# Interface edits in a minibinder against a lipocalin-domain protein

The target was a lipocalin/cytosolic fatty-acid binding domain-containing protein from the Bacteroidota/Chlorobiota group.

Target sequence: MLLLFITTNVNAQELQPVYSVNLNLYAGTWYEIASFPKRFQKNCEYTTANYTITSKGYMLVENRCTKNKKLFYIKGKAFSKKNSGNAKLKVQFLWPFRTKYWIIDLAQDYSYAVVSHPNKKSLWILSRTSTINEEVYQEILSQLKEKGFDINKLKKTKQI

Starting binder sequence: EIKDRLYERFEEIVEDPDDDEFELALELLASIVDLTAEDMEDPEERREFMSEFDEVRRELRRRR

Folding the sequences together gives this model.
Amino acid sequence: MLLLFITTNVNAQELQPVYSVNLNLYAGTWYEIASFPKRFQKNCEYTTANYTITSKGYMLVENRCTKNKKLFYIKGKAFSKKNSGNAKLKVQFLWPFRTKYWIIDLAQDYSYAVVSHPNKKSLWILSRTSTINEEVYQEILSQLKEKGFDINKLKKTKQI
Amino acid sequence: EIKDRLYERFEEIVEDPDDDEFELALELLASIVDLTAEDMEDPEERREFMSEFDEVRRELRRRR
């Protein structure tokens, strides 16, 4: 019986990122479909994240949103943790601090991604398009619930 | 030193803001602070970091 590693439970376990991510395919623009909102992000509209690969060992990050009809940008850097298959990133918005950014679900065609902090208190659902098929969205939510996220905390982001 | 970096970040977010832009820029800075603090497992370190931010916020408001 030891074979099972004993995993008991239910999602009380540690969160697992996807096995591997091709950062060349992950780069570019993502629309935020839903998130656990933070202070500023609450009521942000048209929120996007852009990742640009550099030759310096990191991606440039540019997050933008519109709030009260004004456009705001947050710039940063994303670094991949060695031996994580590029699925565990760290994002630096305030040098020298880096915060964990784990890609925990990713479509085979890179049409959507789900990103979280391993403590499960930050969550983003991202899409290459400003909308996402509802059936796909519901499947993403079902997987998140199985992973122990409180999906009732998600707020859909207004996009175009 | 943390405070200096927070001032620099604020200046990157907004230049010559009106009152509404100023408050939104402070909220944005607060969100950066919240995300950064999420990785601070030591409660004392996290409290000091948040205290530094509170000081920066108060000083930015005072200079208005």
């Amino acid at each position: 019986m030891l074979l099972l590693f004993i995993t008991t439970n239910v999602n009380a376990q540690e969160l697992q990122p996807v096995y591997s991510v091709n950062l060349n395919l992950y780069a570019g623009t993502w629309y935020e479909i839903a998130s656990f909102p933070k202070r500023f992000q609450k009521n942000c509209e048209y929120t996007t994240a852009n990742y640009t690969i550099t030759s310096k060992g990191y991606m440039l990050v540019e997050n933008r949103c519109t709030k009260n009809k004004k456009l705001f940008y947050i710039k940063g850097k994303a670094f991949s943790k060695k031996n994580s298959g590029n699925a565990k990133l760290k994002v630096q918005f305030l040098w020298p601090f880096r915060t964990k950014y784990w890609i925990i679900d990713l479509a085979q065609d890179y049409s959507y991604a789900v990103v979280s902090h391993p403590n499960k208190k930050s969550l983003w659902i991202l899409s290459r398009t400003s909308t996402i098929n509802e059936e796909v969205y519901q499947e993403i939510l079902s997987q998140l619930k199985e992973k122990g996220f409180d999906i009732n905390k998600l707020k859909k982001t207004k996009q175009i | 030193e943390i405070k200096d970096r927070l001032y620099e970040r604020f200046e990157e977010i907004v230049e010559d803001p009106d009152d509404d832009e100023f408050e939104l820029a402070l909220e944005l800075l607060a969100s950066i602070v919240d995300l950064t603090a999420e990785d601070m497992e030591d409660p004392e370190e996290r409290r000091e970091f948040m205290s530094e931010f509170d000081e920066v916020r108060r000083e930015l408001r005072r200079r208005r």

All structures and outcomes were computed rather than measured, with effects on binding judged by a model's score.

## 1. R5I+E27Q+I32Y

This mutant scored far below the parent sequence, initially the starting design, and could not be placed reliably. Binder Arg5 had lain against target Trp95, Glu27 had paired with target Lys67, and Ile32 had met target Ile74 and Phe93. Lost charge or crowding may have contributed.

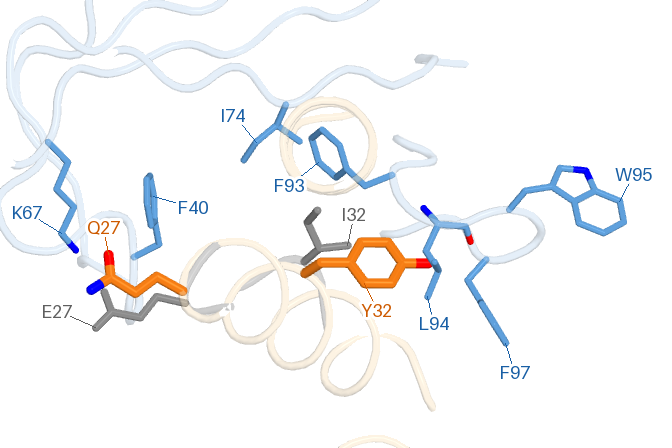
I32Y and E27Q overlaid on the earlier pose near target Lys67, Ile74 and Phe93, with old side chains gray, new ones orange and target residues blue. These views use one predicted model apiece and draw its polar contacts as dashes; the text follows the consensus of the predictions, so the two can differ.

## 2. R5L+L28E+D39S

These edits were predicted to boost binding and were carried forward. Binder Leu5 stayed against target Trp95. In a shifted pose, binder Glu28 retained only target Phe72, while Ser39 kept target Thr99 but gave up polar bonds to target Lys100 and His117. New packing by binder residues 27, 31 and 35 possibly compensated.

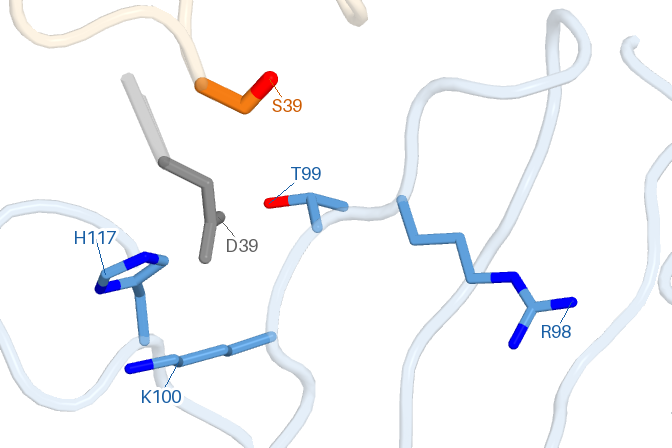
D39S beside target Thr99, Lys100 and His117.

## 3. I2A+L6Y+R9L+E28D

The mutant was far inferior by the score, and its binding mode was unresolved. In the binder's first helix, Ile2 and Leu6 had covered target Phe97 and Leu94, while Arg9 had hydrogen-bonded to the target backbone at Lys75 and Phe93. A leucine side chain cannot make such bonds, although its effect was not isolated.

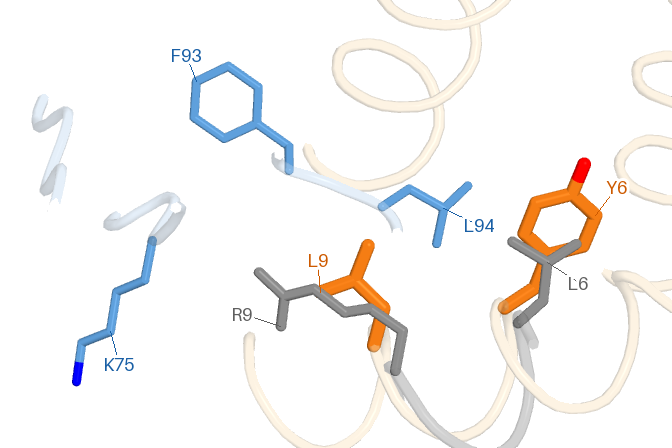
R9L and L6Y near target Lys75, Phe93 and Leu94.

## 4. E8G+R9K+L24I+M40S

Predicted binding diminished sharply, and no dependable complex emerged. Binder Glu8 had lacked a stable partner, but glycine tends to destabilize helices. Serine also removed the nonpolar side chain with which binder Met40 had touched target Phe97. Any of the edits could have contributed.

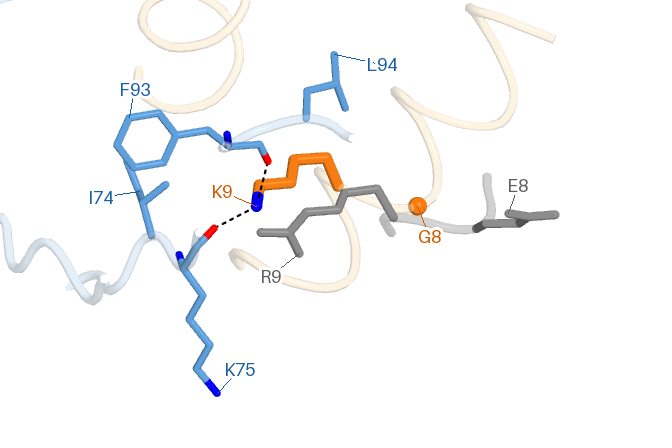
R9K and E8G with target Lys75, Phe93 and Leu94.

## 5. A30G+S31A+E38D+R64Q

This combination scored above the parent sequence and replaced it. In the binder's second helix, Ala31 lost serine's hydrogen bond to target Lys67 but nestled among target Phe40, Phe72 and Ile74, a nonpolar patch that plausibly suited a methyl group. Binder Asp38 preserved the salt bridge to target Lys38, while binder positions 30 and 64 made no lasting contact.

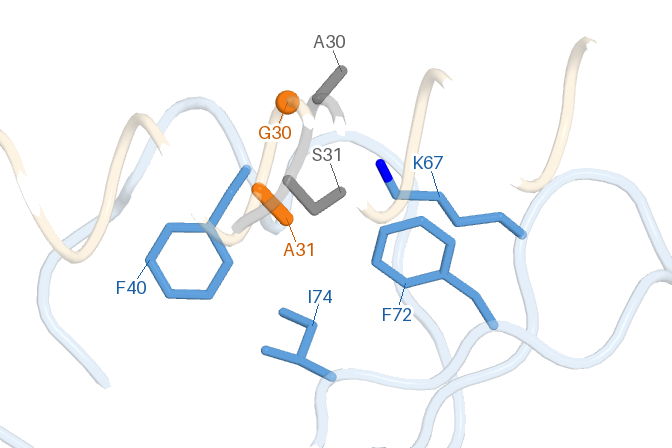
S31A and A30G near target Phe40, Lys67, Phe72 and Ile74.

## 6. E28W+D34E+L35M+D38N

By the score, this mutant was greatly inferior. The pose shifted, with binder Trp28 reaching target Gln41 and Asn63 to Cys65, and binder Ala31 leaving target Phe72 and Ile74. Binder positions 34 and 38 also lost their salt bridges to target Arg39 and Lys38. The bulky indole may have displaced the helix.

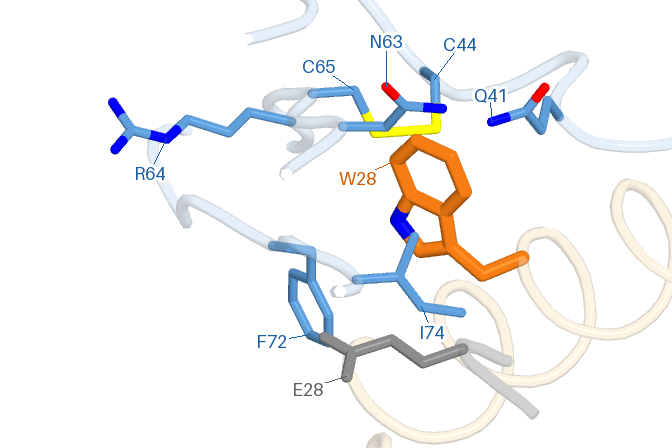
E28W among target Gln41, Asn63, Arg64, Cys65 and Phe72.

## 7. L5M+A31G+D34N+F49H

These edits were predicted to diminish binding severely, leaving the pose uncertain. The binder lost the methyl group of Ala31 and the charge that had paired Asp34 with target Arg39. Binder Leu5 and Phe49, previously against target Trp95 and Leu94, changed too, so no single cause could be assigned.

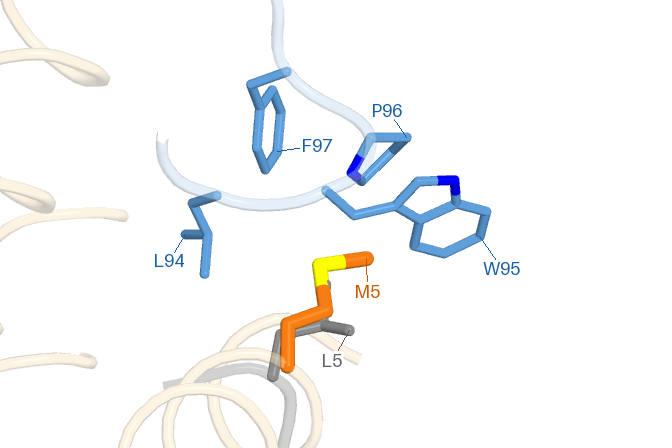
L5M beside target Leu94, Trp95, Pro96 and Phe97.

## 8. E28W+D34Q+L35V+F49M

The mutant scored far below the parent sequence. Binder Trp28 again reached target Gln41 and Cys65 in an altered pose. Binder Gln34 could not form the salt bridge to target Arg39, and Val35 exchanged target Phe40, Ile74 and Phe93 for Thr99 and Trp124. Broad tryptophan packing apparently did not offset these changes.

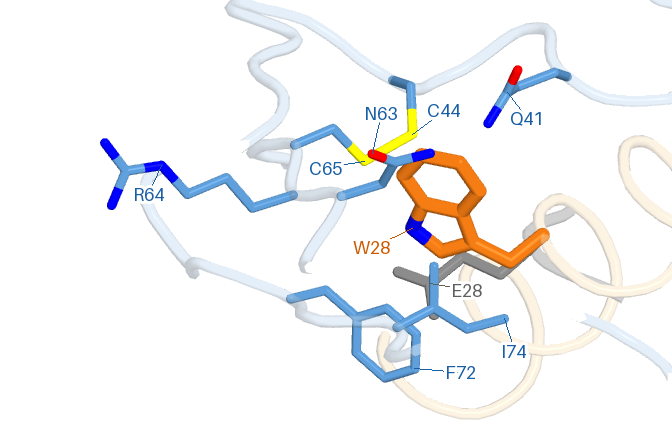
E28W near target Gln41, Cys65 and Ile74, with the old binder laid onto the new pose.

## 9. R9Q+E28A+S39Q

This set proved markedly inferior by the score. Binder Gln9, Ala28 and Gln39 still touched target Leu94, Phe72 and Thr99, respectively, but hydrogen bonds to the target backbone vanished at Lys75 and Phe93 (from Arg9) and at Tyr73 (from Glu28). Some of those bonds probably mattered.

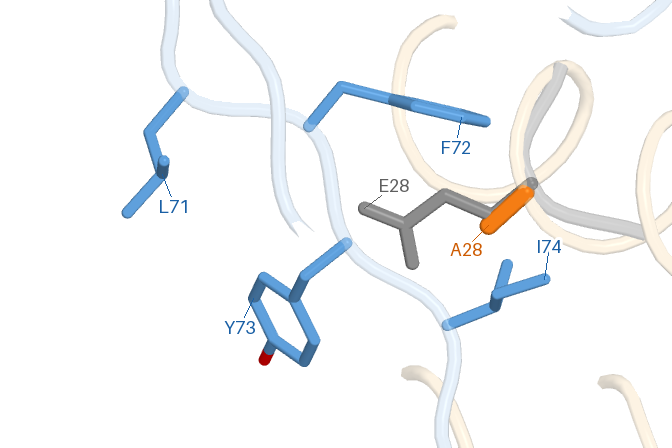
E28A beside target Phe72 and Tyr73.

## 10. L5F+A31Q+D34N+F49L

Binding was predicted to diminish. Binder Phe5 added contact with target Pro96, but Gln31 no longer met target Phe40, Asn34 lost the pairing with target Arg39, and Leu49 only grazed target Leu94. A long, polar glutamine may have fitted poorly on the patch that alanine had occupied.

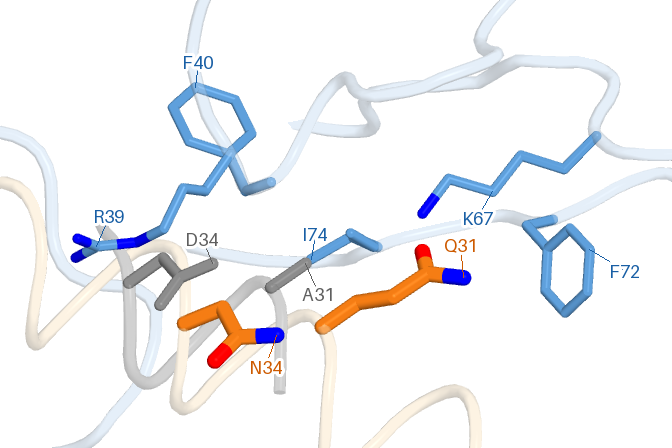
A31Q and D34N near target Arg39, Phe40, Phe72 and Ile74.

## 11. I2S+R9F+L24Q+E28K

These edits left the mutant scoring far below the parent sequence. Binder Ser2 released target Phe97, and binder Gln24 merely brushed target Lys70. Binder Phe9 and Lys28 preserved their packing but not the hydrogen bonds to the target backbone, again suggesting that packing alone was insufficient.

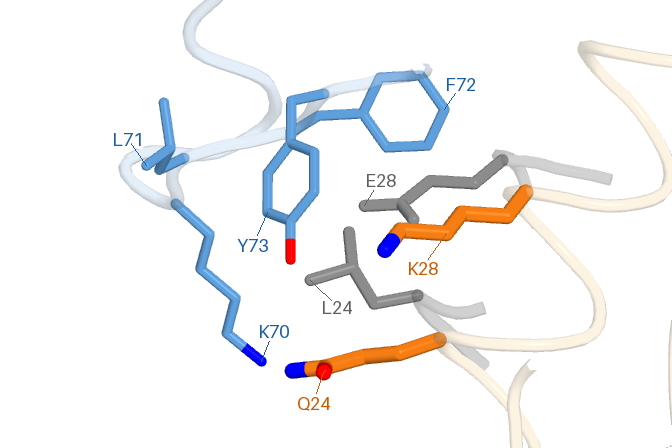
E28K and L24Q beside target Lys70, Phe72 and Tyr73.

## 12. R9K+E27D+E28A+A31V

This mutant scored about level with the parent sequence, which was retained. Binder Lys9 kept the hydrogen bond to the backbone of target Phe93, Asp27 paired with target Lys67, and Val31 held the nonpolar patch. Since Ala28 was tolerated here, losing Arg9 became a likelier explanation for mutant 9, although compensation remained possible.

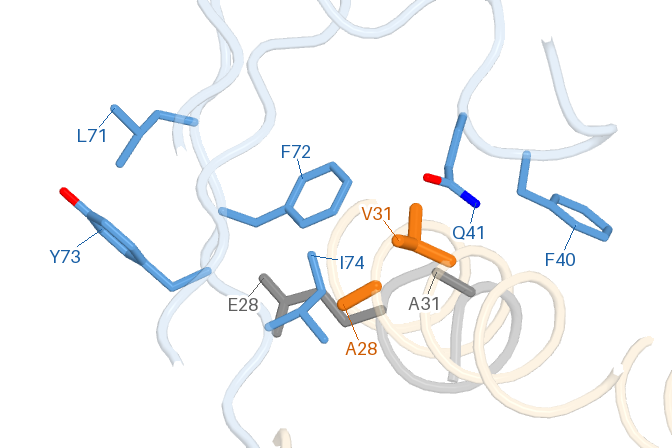
A31V and E28A near target Phe40, Gln41, Phe72 and Ile74.

## 13. L24M+E28Y+A31P+S39R

The combination was predicted to diminish binding greatly and gave no trustworthy pose. Proline at binder position 31 may have distorted the second helix just where it met target Phe40, Phe72 and Ile74. Larger side chains at binder positions 28 and 39 could also have crowded the interface.

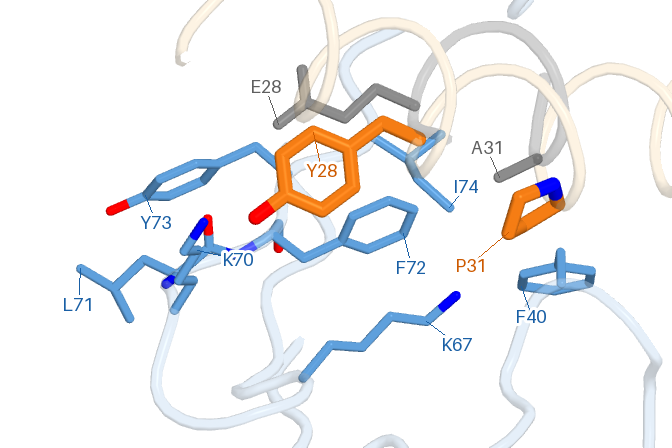
E28Y and A31P overlaid on the earlier pose, near target Phe40, Phe72, Tyr73 and Ile74.

## 14. F49Y

This single edit was far inferior by the score. Tyr49, in the binder's third helix, still lay against target Leu94, but binder Glu28 lost its hold on target Tyr73. The added hydroxyl was perhaps unwelcome in nonpolar surroundings, though the contacts did not explain so large a drop.

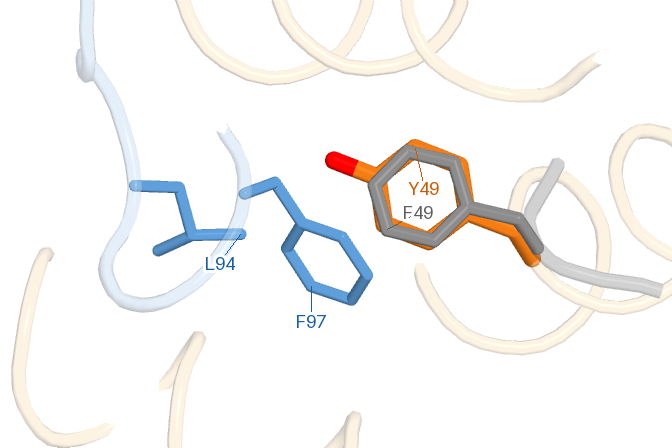
F49Y beside target Leu94 and Phe97.

## 15. S39W

On its own, S39W scored below the parent sequence. Binder Ser39 had touched only target Thr99, whereas tryptophan also reached target Val91, Phe93, Phe97 and Arg98. Binder Glu28 and Ile32 meanwhile lost target Tyr73 and Leu94, respectively, suggesting that accommodating the ring disturbed the fit elsewhere.

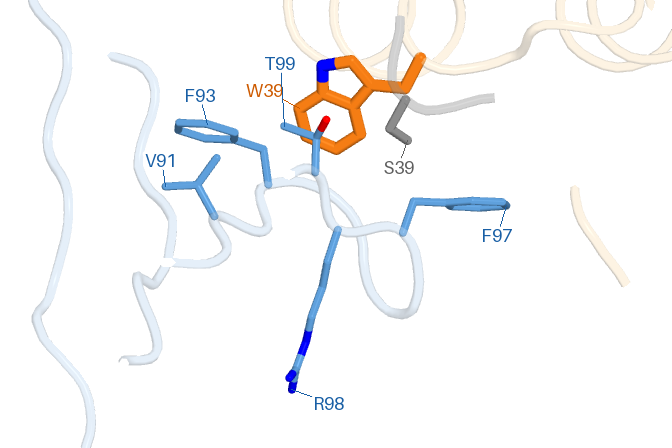
S39W among target Val91, Phe93, Phe97, Arg98 and Thr99.

## 16. L5I+D34Y+L35R

Together these edits diminished predicted binding. Binder Ile5 touched target Leu94 instead of Trp95, and Tyr34 replaced the salt bridge to target Arg39 with a hydrogen bond and packing. Binder Arg35 lay against target Phe40, Phe93 and Trp124, where shielding a charge from water may have been costly.

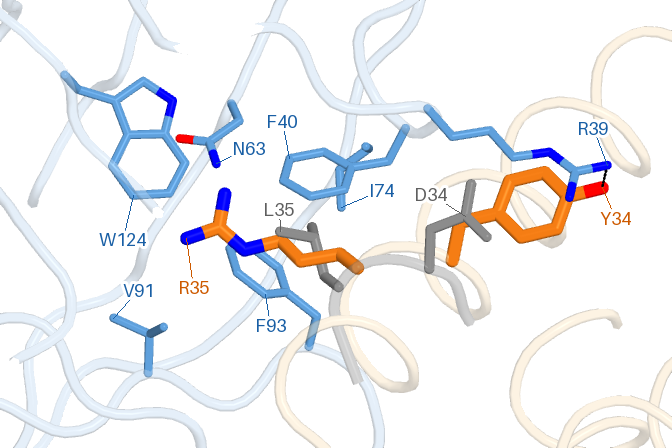
L35R and D34Y near target Arg39, Phe40, Phe93 and Trp124.

## 17. E28Y+D38Y+M50A

The mutant scored far below the parent sequence, and its placement was unreliable. Tyrosines replaced the binder acids that had engaged target Tyr73 and Lys38, possibly adding too much bulk. Binder Met50 had scarcely reached target Arg39, so any effect of shortening it may have been indirect.

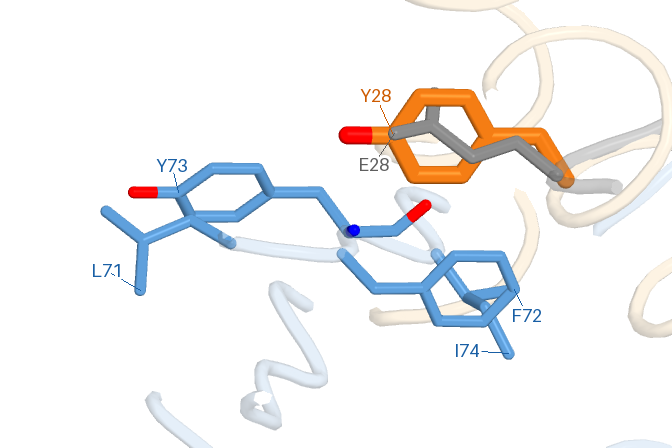
E28Y overlaid on the earlier pose, beside target Phe72 and Tyr73.

## 18. D19S

This edit was superior by the score and entered the parent sequence. Neither residue at this binder loop position contacted the target steadily. Nearby, binder Asp16 gained a salt bridge to target Lys75, and binder Asp18 settled against target Tyr73 despite approaching the like-charged target Glu62. Removing a charge may have let the acidic loop rearrange.

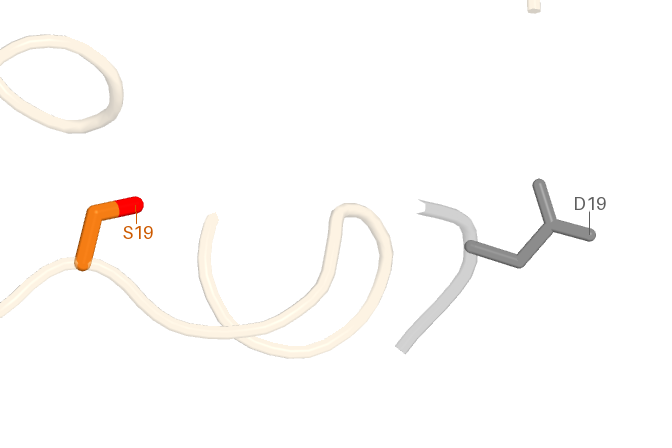
D19S with the old binder laid onto the new pose and no target residue near enough to draw.

## 19. L6F+E28V+F49M

Predicted binding was essentially unchanged, and the edits were not kept. Binder Phe6 remained on target Leu94, while Met49 met target Phe97 instead of Leu94. Binder Val28 only skimmed target Phe72 and Tyr73, further suggesting that the hydrogen bond from Glu28 was dispensable in some settings.

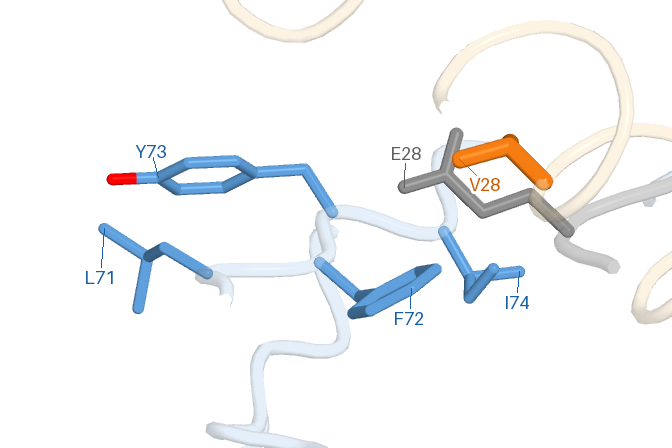
E28V beside target Phe72 and Tyr73.

## The final design and the target's preferences

Mutant 18 was the best overall and scored far above the starting design, carrying R5L+D19S+L28E+A30G+S31A+E38D+D39S+R64Q. Its interface was predicted with confidence.

Final binder sequence: EIKDLLYERFEEIVEDPDSDEFELALEELGAIVDLTADSMEDPEERREFMSEFDEVRRELRRRQ

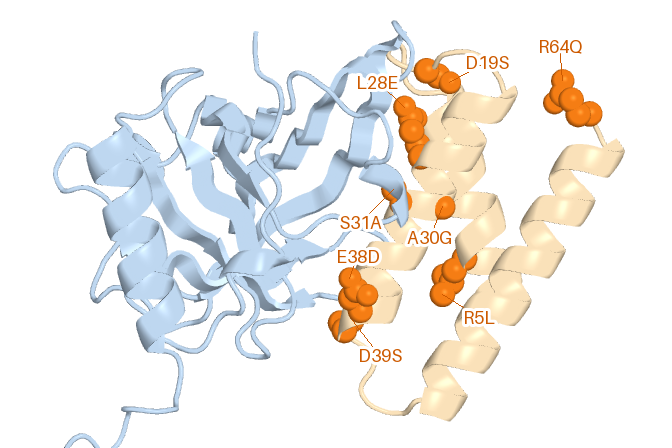
The final complex, with the target pale blue, the binder pale orange and side chains that differ from the start as orange spheres.

The predictions favored nonpolar cover for two target surfaces. Binder Ala31 and Leu35 occupied the patch formed by target Phe40, Phe72, Ile74 and Phe93, with valine also tolerated at position 31. Binder Ile2, Leu5, Leu6, Ile32, Met40 and Phe49 covered the target loop from Phe93 to Phe97. Binder position 9 appeared to need a long, basic hydrogen-bond donor for the target backbone: arginine or, in one setting, lysine.

Around this core, the favored design set acids against the target's basic residues. Binder Asp16 and Asp18 paired with target Lys75, Asp20 and Glu21 with target Lys70, Glu27 with target Lys67, Asp34 with target Arg39, and Asp38 with target Lys38. Serine was nevertheless preferred to aspartate at binder position 19.

Single edits argued directly against tyrosine at binder position 49 and tryptophan at 39. Less certainly, because the edits came in groups, the predictions disfavored aromatic residues at 28, glycine, proline or glutamine at 31, arginine at 35, and loss of charge at 9 or 34. Overall, they favored compact nonpolar packing bordered by complementary charges over added bulk on the second helix.